The target is methionine-tRNA ligase from *Nocardia*, possibly only one domain of it. This enzyme attaches methionine to its tRNA. The binder is a nanobody, and both chains are numbered sequentially from the first residue shown.

Target sequence: MIEIDDFTKIDIRVGTVVECTEIAGSHSILRLTVDFGDGVSRTVLSGLKKLYSPADLLGYSFAFIVNLRPRVMMGQESQGMMLTIESDPPALLPVSPEIAPGSRLL

The site combines strand residues, including Leu45, Arg71 and Met73, with loops around Ser28, Lys50, Met81 and Glu86 to Pro90. It offers three surfaces: an acidic edge at Glu86 and Asp88, a greasy area formed by Ile29, Leu45, Leu51, Met73 and Pro90, and basic spots at Lys50 and Arg71.

Starting binder sequence: QVQLQESGGGLVQAGGSLRLSCAASGSVFNIIRMGWYRQAPGKEREFVAAIRSDGSTRYADSVKGRFTISRDNAKNTVYLQMNSLKPEDTAVYYCAVLILDWFNEYYWGQGTQVTVSS

In the starting design, binder Arg33 (CDR1) and Arg52 and Arg58 (CDR2) face the acidic edge. CDR3 covers the rest, with Phe103 on the greasy area and a backbone hydrogen bond from Phe103 to target Gly47. All structures and binding outcomes here are computer predictions; none has been measured. Each mutation is made on the working design, which changes only when a candidate is predicted to be better.

## Candidate 1: Glu105Tyr

The effect of Glu105Tyr on binding is predicted to be strongly detrimental, so the starting design stays. Glu105, in CDR3, hydrogen-bonds to target Ser28 and also touches Ile29. Tyr105 keeps Ile29 and reaches Met73, but loses Ser28. Nearby, Leu98, Phe103 and Tyr106 each give up a target contact. The larger ring probably fits poorly here and disturbs its neighbors.

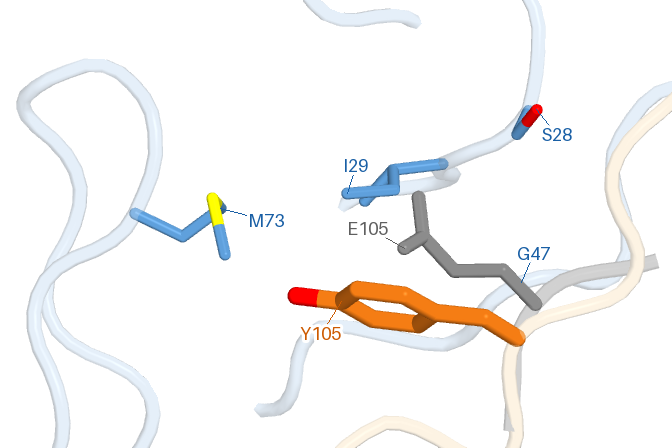
Glu105Tyr, with the old side chain in gray, the new one in orange, and target Ser28, Ile29, Gly47 and Met73 in blue. Throughout, dashed lines are the polar contacts of just the one model drawn; the description keeps to bonds found in a majority of the models.

## Candidate 2: Trp102Leu

The Trp102Leu candidate shows much reduced predicted binding to the target, and Trp102 is kept. In CDR3, Trp102 lies against target Arg71. With leucine, the model finds no placement it can trust, so there are no new contacts to compare. One plausible factor is that a greasy aliphatic side chain is a poor partner for a charged arginine.

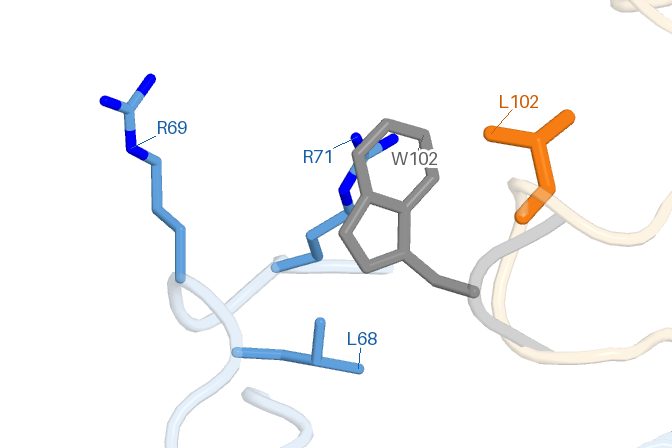
Trp102Leu beside target Leu68, Arg69 and Arg71.

## Candidate 3: Arg58Leu

Introduced into the working design, Arg58Leu produces a large predicted loss in binding, and it is not carried forward. Arg58, in CDR2, forms a salt bridge with target Asp88. The leucine version has no reliable modelled placement. Leucine has no polar group to offer the acid, which likely contributes to the loss.

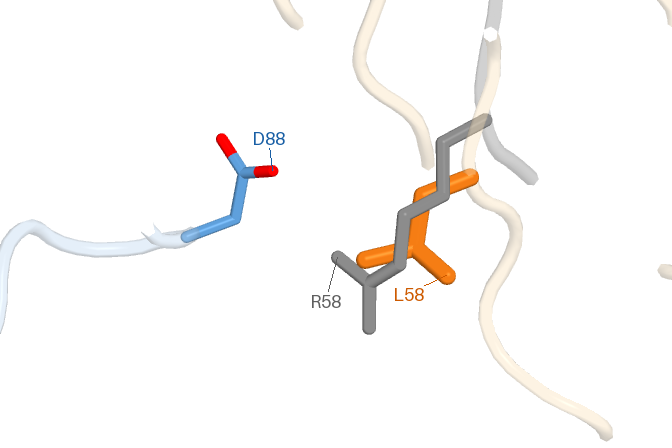
Arg58Leu facing target Asp88.

## Candidate 4: Arg52Leu

The effect of Arg52Leu on binding is predicted to be strongly detrimental, and Arg52 remains. Also in CDR2, Arg52 forms a salt bridge with target Glu86. Here too, the model fails to settle on a dependable complex. Replacing a positive charge with a nonpolar side chain probably leaves Glu86 without a suitable partner.

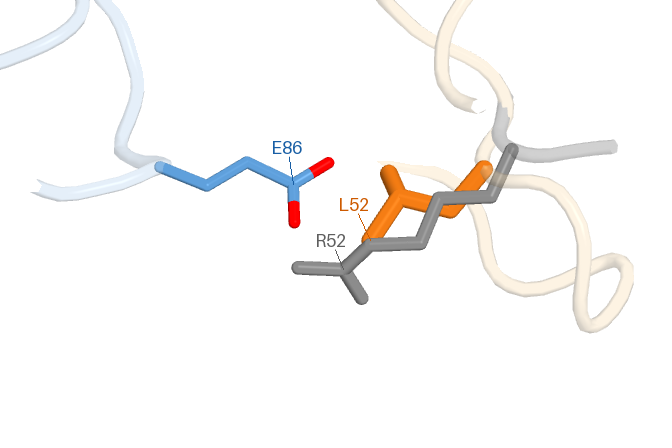
Arg52Leu facing target Glu86.

## Candidate 5: Tyr107Asp

The Tyr107Asp candidate shows improved predicted binding to the target and becomes the working design. Tyr107, late in CDR3, only rests against target Ser28. Asp107 keeps that contact, hydrogen-bonds to His27 and forms a salt bridge with Lys50. Binder Gln1 also gains contacts with Ser26 and His27, while Arg33 and Phe103 each lose one packing contact. A compact, polar side chain appears to suit this polar corner better than a large ring.

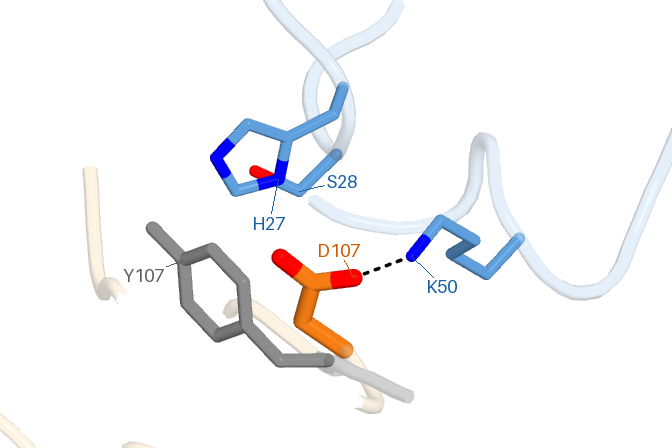
Tyr107Asp near target His27, Ser28 and Lys50.

## Candidate 6: Ala50Ile

Introduced into the working design, Ala50Ile produces no clear net change in predicted binding, and Ala50 stays. This CDR2 residue makes only marginal contact with target Asp88, before and after the mutation. Around it, Tyr37 gains a hydrogen bond to Asp88 while Phe47 loses its packing there. The added greasy bulk seems to find no useful partner.

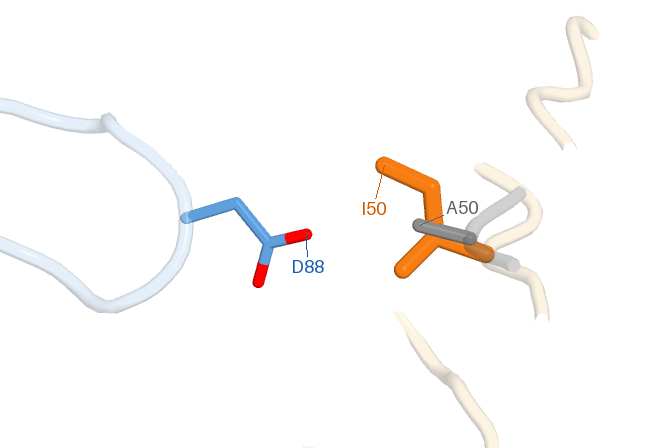
Ala50Ile near target Asp88.

## Candidate 7: Arg33Phe

The effect of Arg33Phe on binding is predicted to be detrimental, and the working design is unchanged. Arg33, in CDR1, forms salt bridges with target Glu86 and Asp88 and hydrogen-bonds to the backbone of Ser87. Phe33 retains only packing against Asp88. Ile32 now touches Glu86, but that does not replace the charge. An uncharged ring is likely a poor match for two neighboring acids.

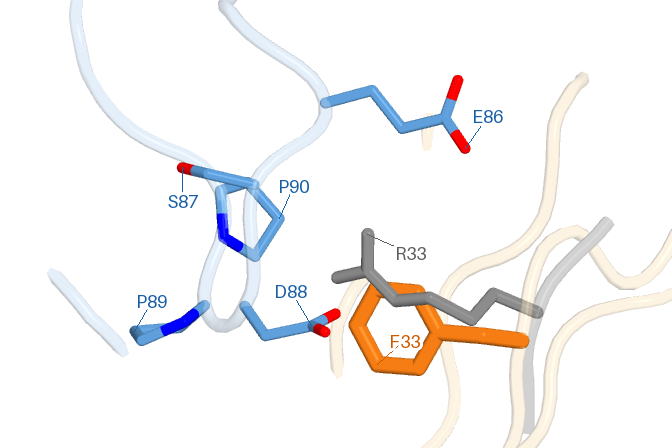
Arg33Phe at the acidic edge, with target Glu86, Ser87, Asp88, Pro89 and Pro90.

## Candidate 8: Asp107Val

The Asp107Val candidate shows reduced predicted binding to the target, so Asp107 is retained. The aspartate's hydrogen bond to target His27 and its salt bridge with Lys50 both disappear, and Val107 holds no steady contact of its own. Gln1 also loses its contacts with Ser26. Valine has no polar group, which probably makes it unsuitable beside these residues.

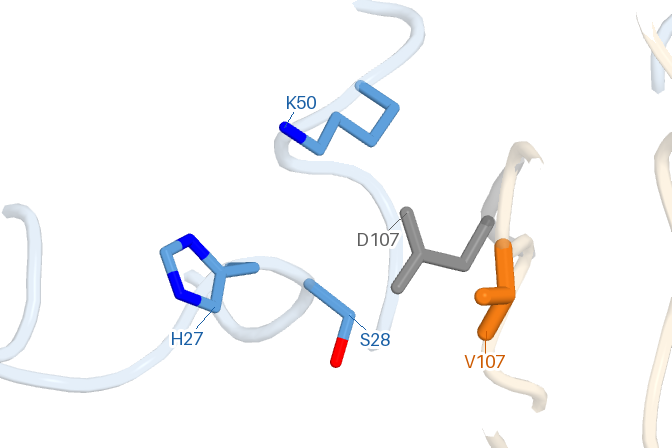
Asp107Val near target His27, Ser28 and Lys50.

## Candidate 9: Asp107Asn

Introduced into the working design, Asp107Asn produces no clear net change in predicted binding, and Asp107 is kept. Asn107 still packs against target Ser28 and Lys50 but loses the hydrogen bond to His27 and the salt bridge. This suggests that a compact polar side chain matters more here than the negative charge itself.

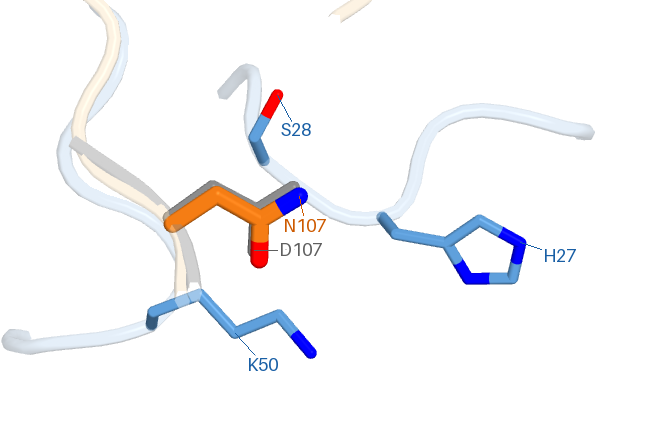
Asp107Asn near target His27, Ser28 and Lys50.

## Candidate 10: Asn104Tyr

The effect of Asn104Tyr on binding is predicted to be detrimental, and Asn104 stays. This CDR3 asparagine sits lightly near target Gly47, Met81 and Met82. Tyr104 packs on Thr84 and takes over the backbone hydrogen bond to Gly47 that Phe103 had made. Phe103 also loses its packing on Arg71 and Ser78. The larger side chain gains contacts of its own, but probably at the expense of its neighbor's placement.

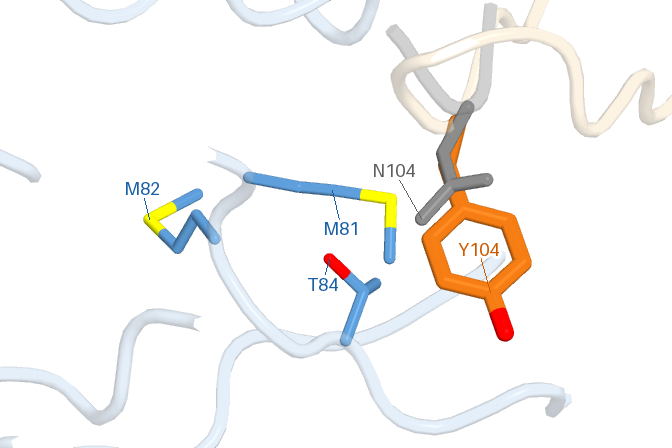
Asn104Tyr near target Met81, Met82 and Thr84.

## Candidate 11: Trp102Gly

The Trp102Gly candidate shows improved predicted binding to the target and becomes the new working design. Trp102 packs on target Leu68 and Arg71, whereas Gly102 makes only faint contact with the surface. Nearby, the backbone of Asp101 gains a hydrogen bond to Arg71, and the side chain of Asn104 gains one to the backbone of Met82. Removing the bulky ring may let these neighbors settle closer to the target.

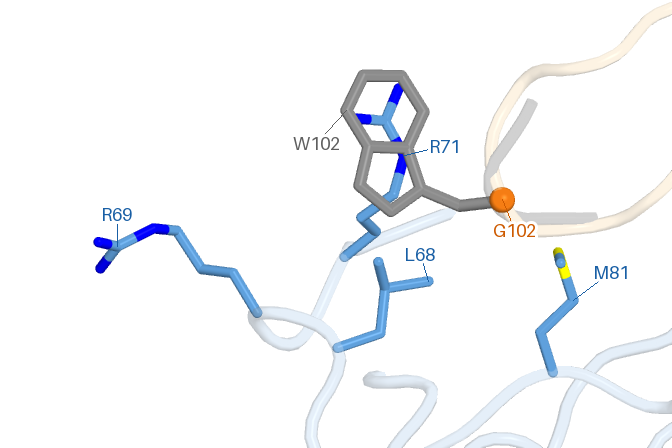
Trp102Gly near target Leu68, Arg69, Arg71 and Met81.

## Candidate 12: Tyr106Phe

Introduced into the working design, Tyr106Phe produces a predicted gain in binding, and it is carried forward. Tyr106, in CDR3, makes a backbone hydrogen bond with target Gly47 and packs on Leu51, Pro89 and Pro90. Phe106 keeps all of this except the Pro89 contact. The lost hydroxyl had no hydrogen bond to the target in the model, so a purely greasy ring may simply suit these greasy neighbors better.

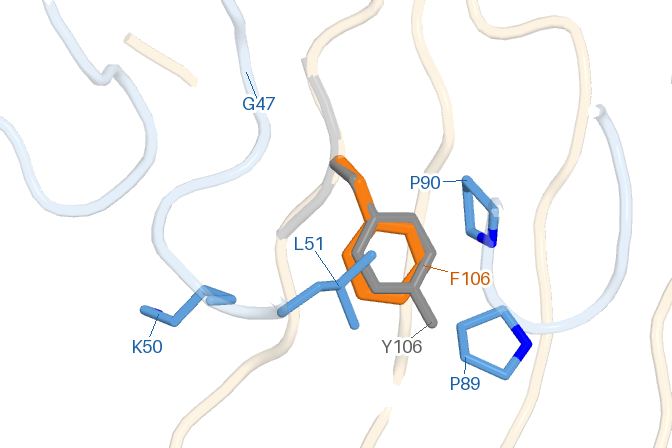
Tyr106Phe among target Gly47, Lys50, Leu51, Pro89 and Pro90.

## Candidate 13: Asp101Glu

The effect of Asp101Glu on binding is predicted to be detrimental, and Asp101 is retained. In CDR3, the backbone of Asp101 hydrogen-bonds to target Arg71. Glu101 instead forms a salt bridge with Arg71 and packs against it. Meanwhile, Phe103 loses its backbone bond to Gly47 and its packing on Arg71 and Ser78. The longer side chain likely shifts the loop, and the new salt bridge does not make up for it.

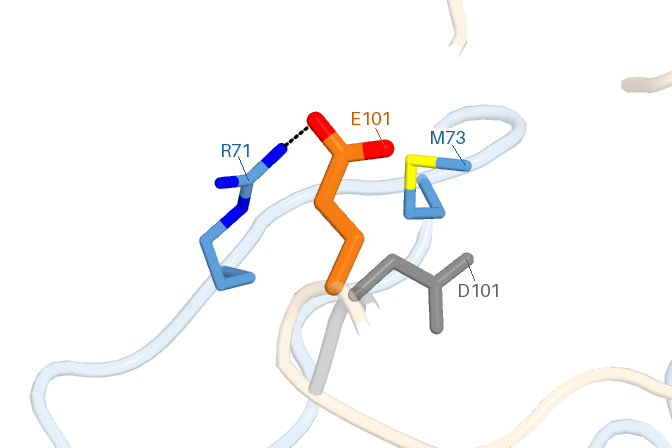
Asp101Glu near target Arg71 and Met73.

## Candidate 14: Arg33Gln

The Arg33Gln candidate shows reduced predicted binding to the target, so Arg33 remains. The arginine forms salt bridges with target Glu86 and Asp88. Gln33 manages a hydrogen bond to Asp88 but no longer engages Glu86. Glutamine is polar but uncharged, which is probably not enough between two acids.

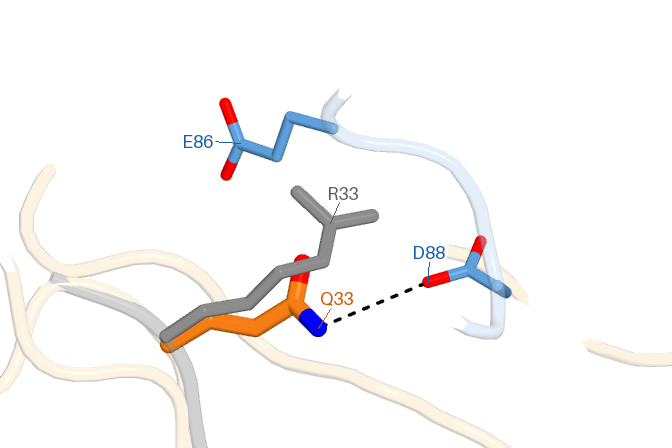
Arg33Gln at target Glu86 and Asp88.

## Candidate 15: Arg58Tyr

Introduced into the working design, Arg58Tyr produces no clear net change in predicted binding, and Arg58 stays. The salt bridge with target Asp88 is replaced by a faint contact, and nothing else at the interface clearly compensates. The contacts do not explain why binding holds up in the prediction.

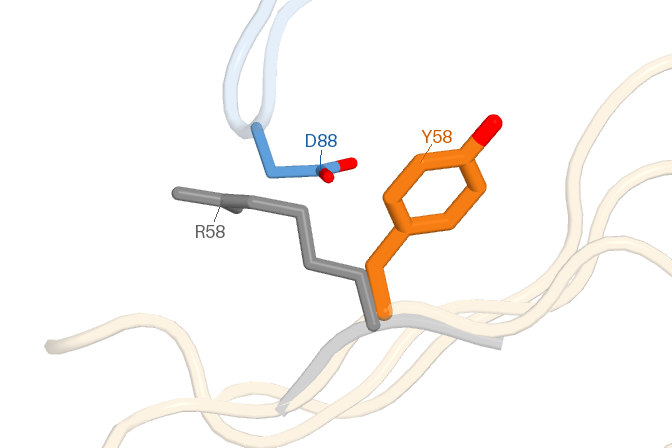
Arg58Tyr facing target Asp88.

## Candidate 16: Arg58Asn

The effect of Arg58Asn on binding is predicted to be roughly neutral, and the mutation is not carried forward. Asn58 replaces the salt bridge to target Asp88 with a hydrogen bond, while Tyr37 loses its packing on the same residue. A polar side chain may be sufficient at this position, even without a charge.

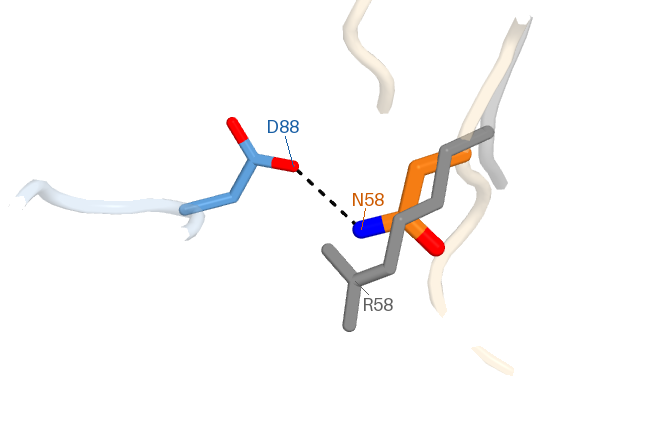
Arg58Asn facing target Asp88.

## Candidate 17: Gly102Leu

The Gly102Leu candidate shows reduced predicted binding to the target, and Gly102 is kept. Leu102 packs on target Leu68 and Arg71, which glycine barely reaches. In exchange, the backbone of Asp101 loses its hydrogen bond to Arg71, and Phe103 loses its packing on the same residue. The added bulk probably interferes with the neighbors that engage Arg71.

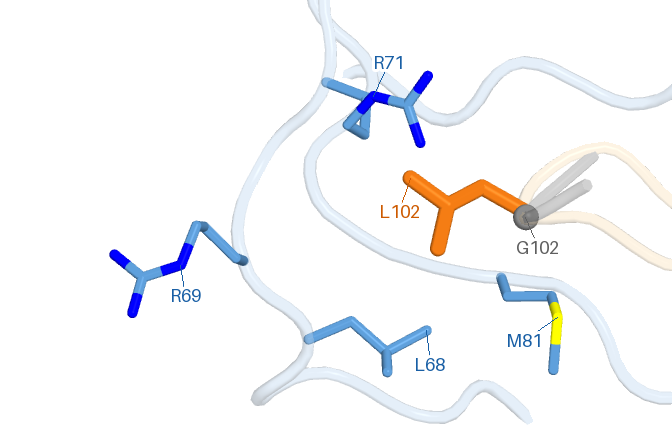
Gly102Leu near target Leu68, Arg69, Arg71 and Met81.

## Candidate 18: Asn104Gln

Introduced into the working design, Asn104Gln produces a predicted loss in binding, so Asn104 stays. Asn104 packs on target Met81 and hydrogen-bonds to the backbone of Met82. Gln104 keeps that bond and adds contacts with Thr84 and Gly47. However, Phe103 loses its own backbone bond to Gly47 and its packing on Ser78. The longer side chain appears to gain contacts by displacing its neighbor.

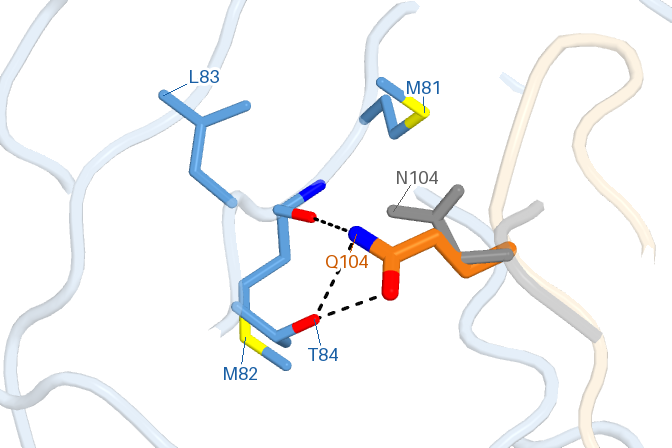
Asn104Gln near target Met81, Met82, Leu83 and Thr84.

## Candidate 19: Glu105Tyr

The effect of Glu105Tyr on binding is predicted to be detrimental in this background too, and Glu105 remains. This time Tyr105 keeps the hydrogen bond to target Ser28 and the contact with Ile29, and adds Gly47. Gln1, however, loses its hydrogen bonds to Gly25 and His27. Keeping Ser28 is therefore not enough, and the ring's bulk remains the likelier problem.

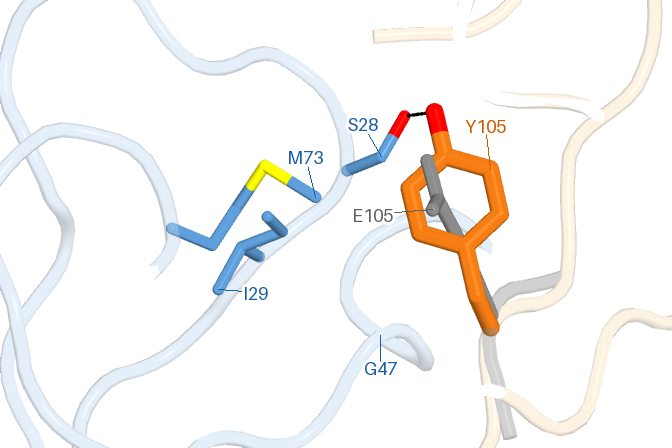
Glu105Tyr near target Ser28, Ile29, Gly47 and Met73.

## The design that remains

The overall best design carries Tyr107Asp/Trp102Gly/Tyr106Phe. It is predicted to bind far better than the starting design, and its modelled interface is confident.

Final binder sequence: QVQLQESGGGLVQAGGSLRLSCAASGSVFNIIRMGWYRQAPGKEREFVAAIRSDGSTRYADSVKGRFTISRDNAKNTVYLQMNSLKPEDTAVYYCAVLILDGFNEFDWGQGTQVTVSS

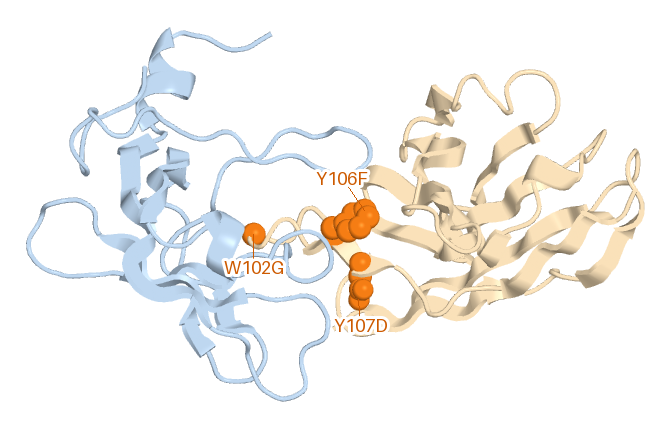
The whole final complex, with the target in pale blue, the binder in pale orange, and the side chains that differ from the start as orange spheres.

## What this target wants from a binder

The predictions favor positive charge opposite the acidic edge. Arg33 is the best-supported case: neither an aromatic nor a neutral polar replacement holds up against Glu86 and Asp88. Arg52 should also stay, although only leucine has been tried there. Position 58 is more tolerant: tyrosine and asparagine are about as good as arginine, while leucine is strongly disfavored.

At position 107, beside His27, Ser28 and Lys50, a compact polar side chain is favored. Aspartate and asparagine are close to equal, and valine is worse. At 106, against Leu51 and Pro90, phenylalanine is preferred to tyrosine.

The middle of CDR3 rewards restraint. The predictions favor glycine at 102, aspartate at 101, asparagine at 104 and glutamate at 105. Larger side chains at 101, 104 and 105 often gain contacts yet still score as worse binders, as does leucine at 102. Phe103, on the greasy area and bonded to Gly47 through its backbone, looks central, but it has not been mutated, so its importance is inferred from contacts alone.

The main things to avoid are greasy side chains facing Glu86, Asp88 or Lys50, and extra bulk around Phe103. A new contact, even a salt bridge to Arg71, is a poor trade if it disturbs the contacts beside it.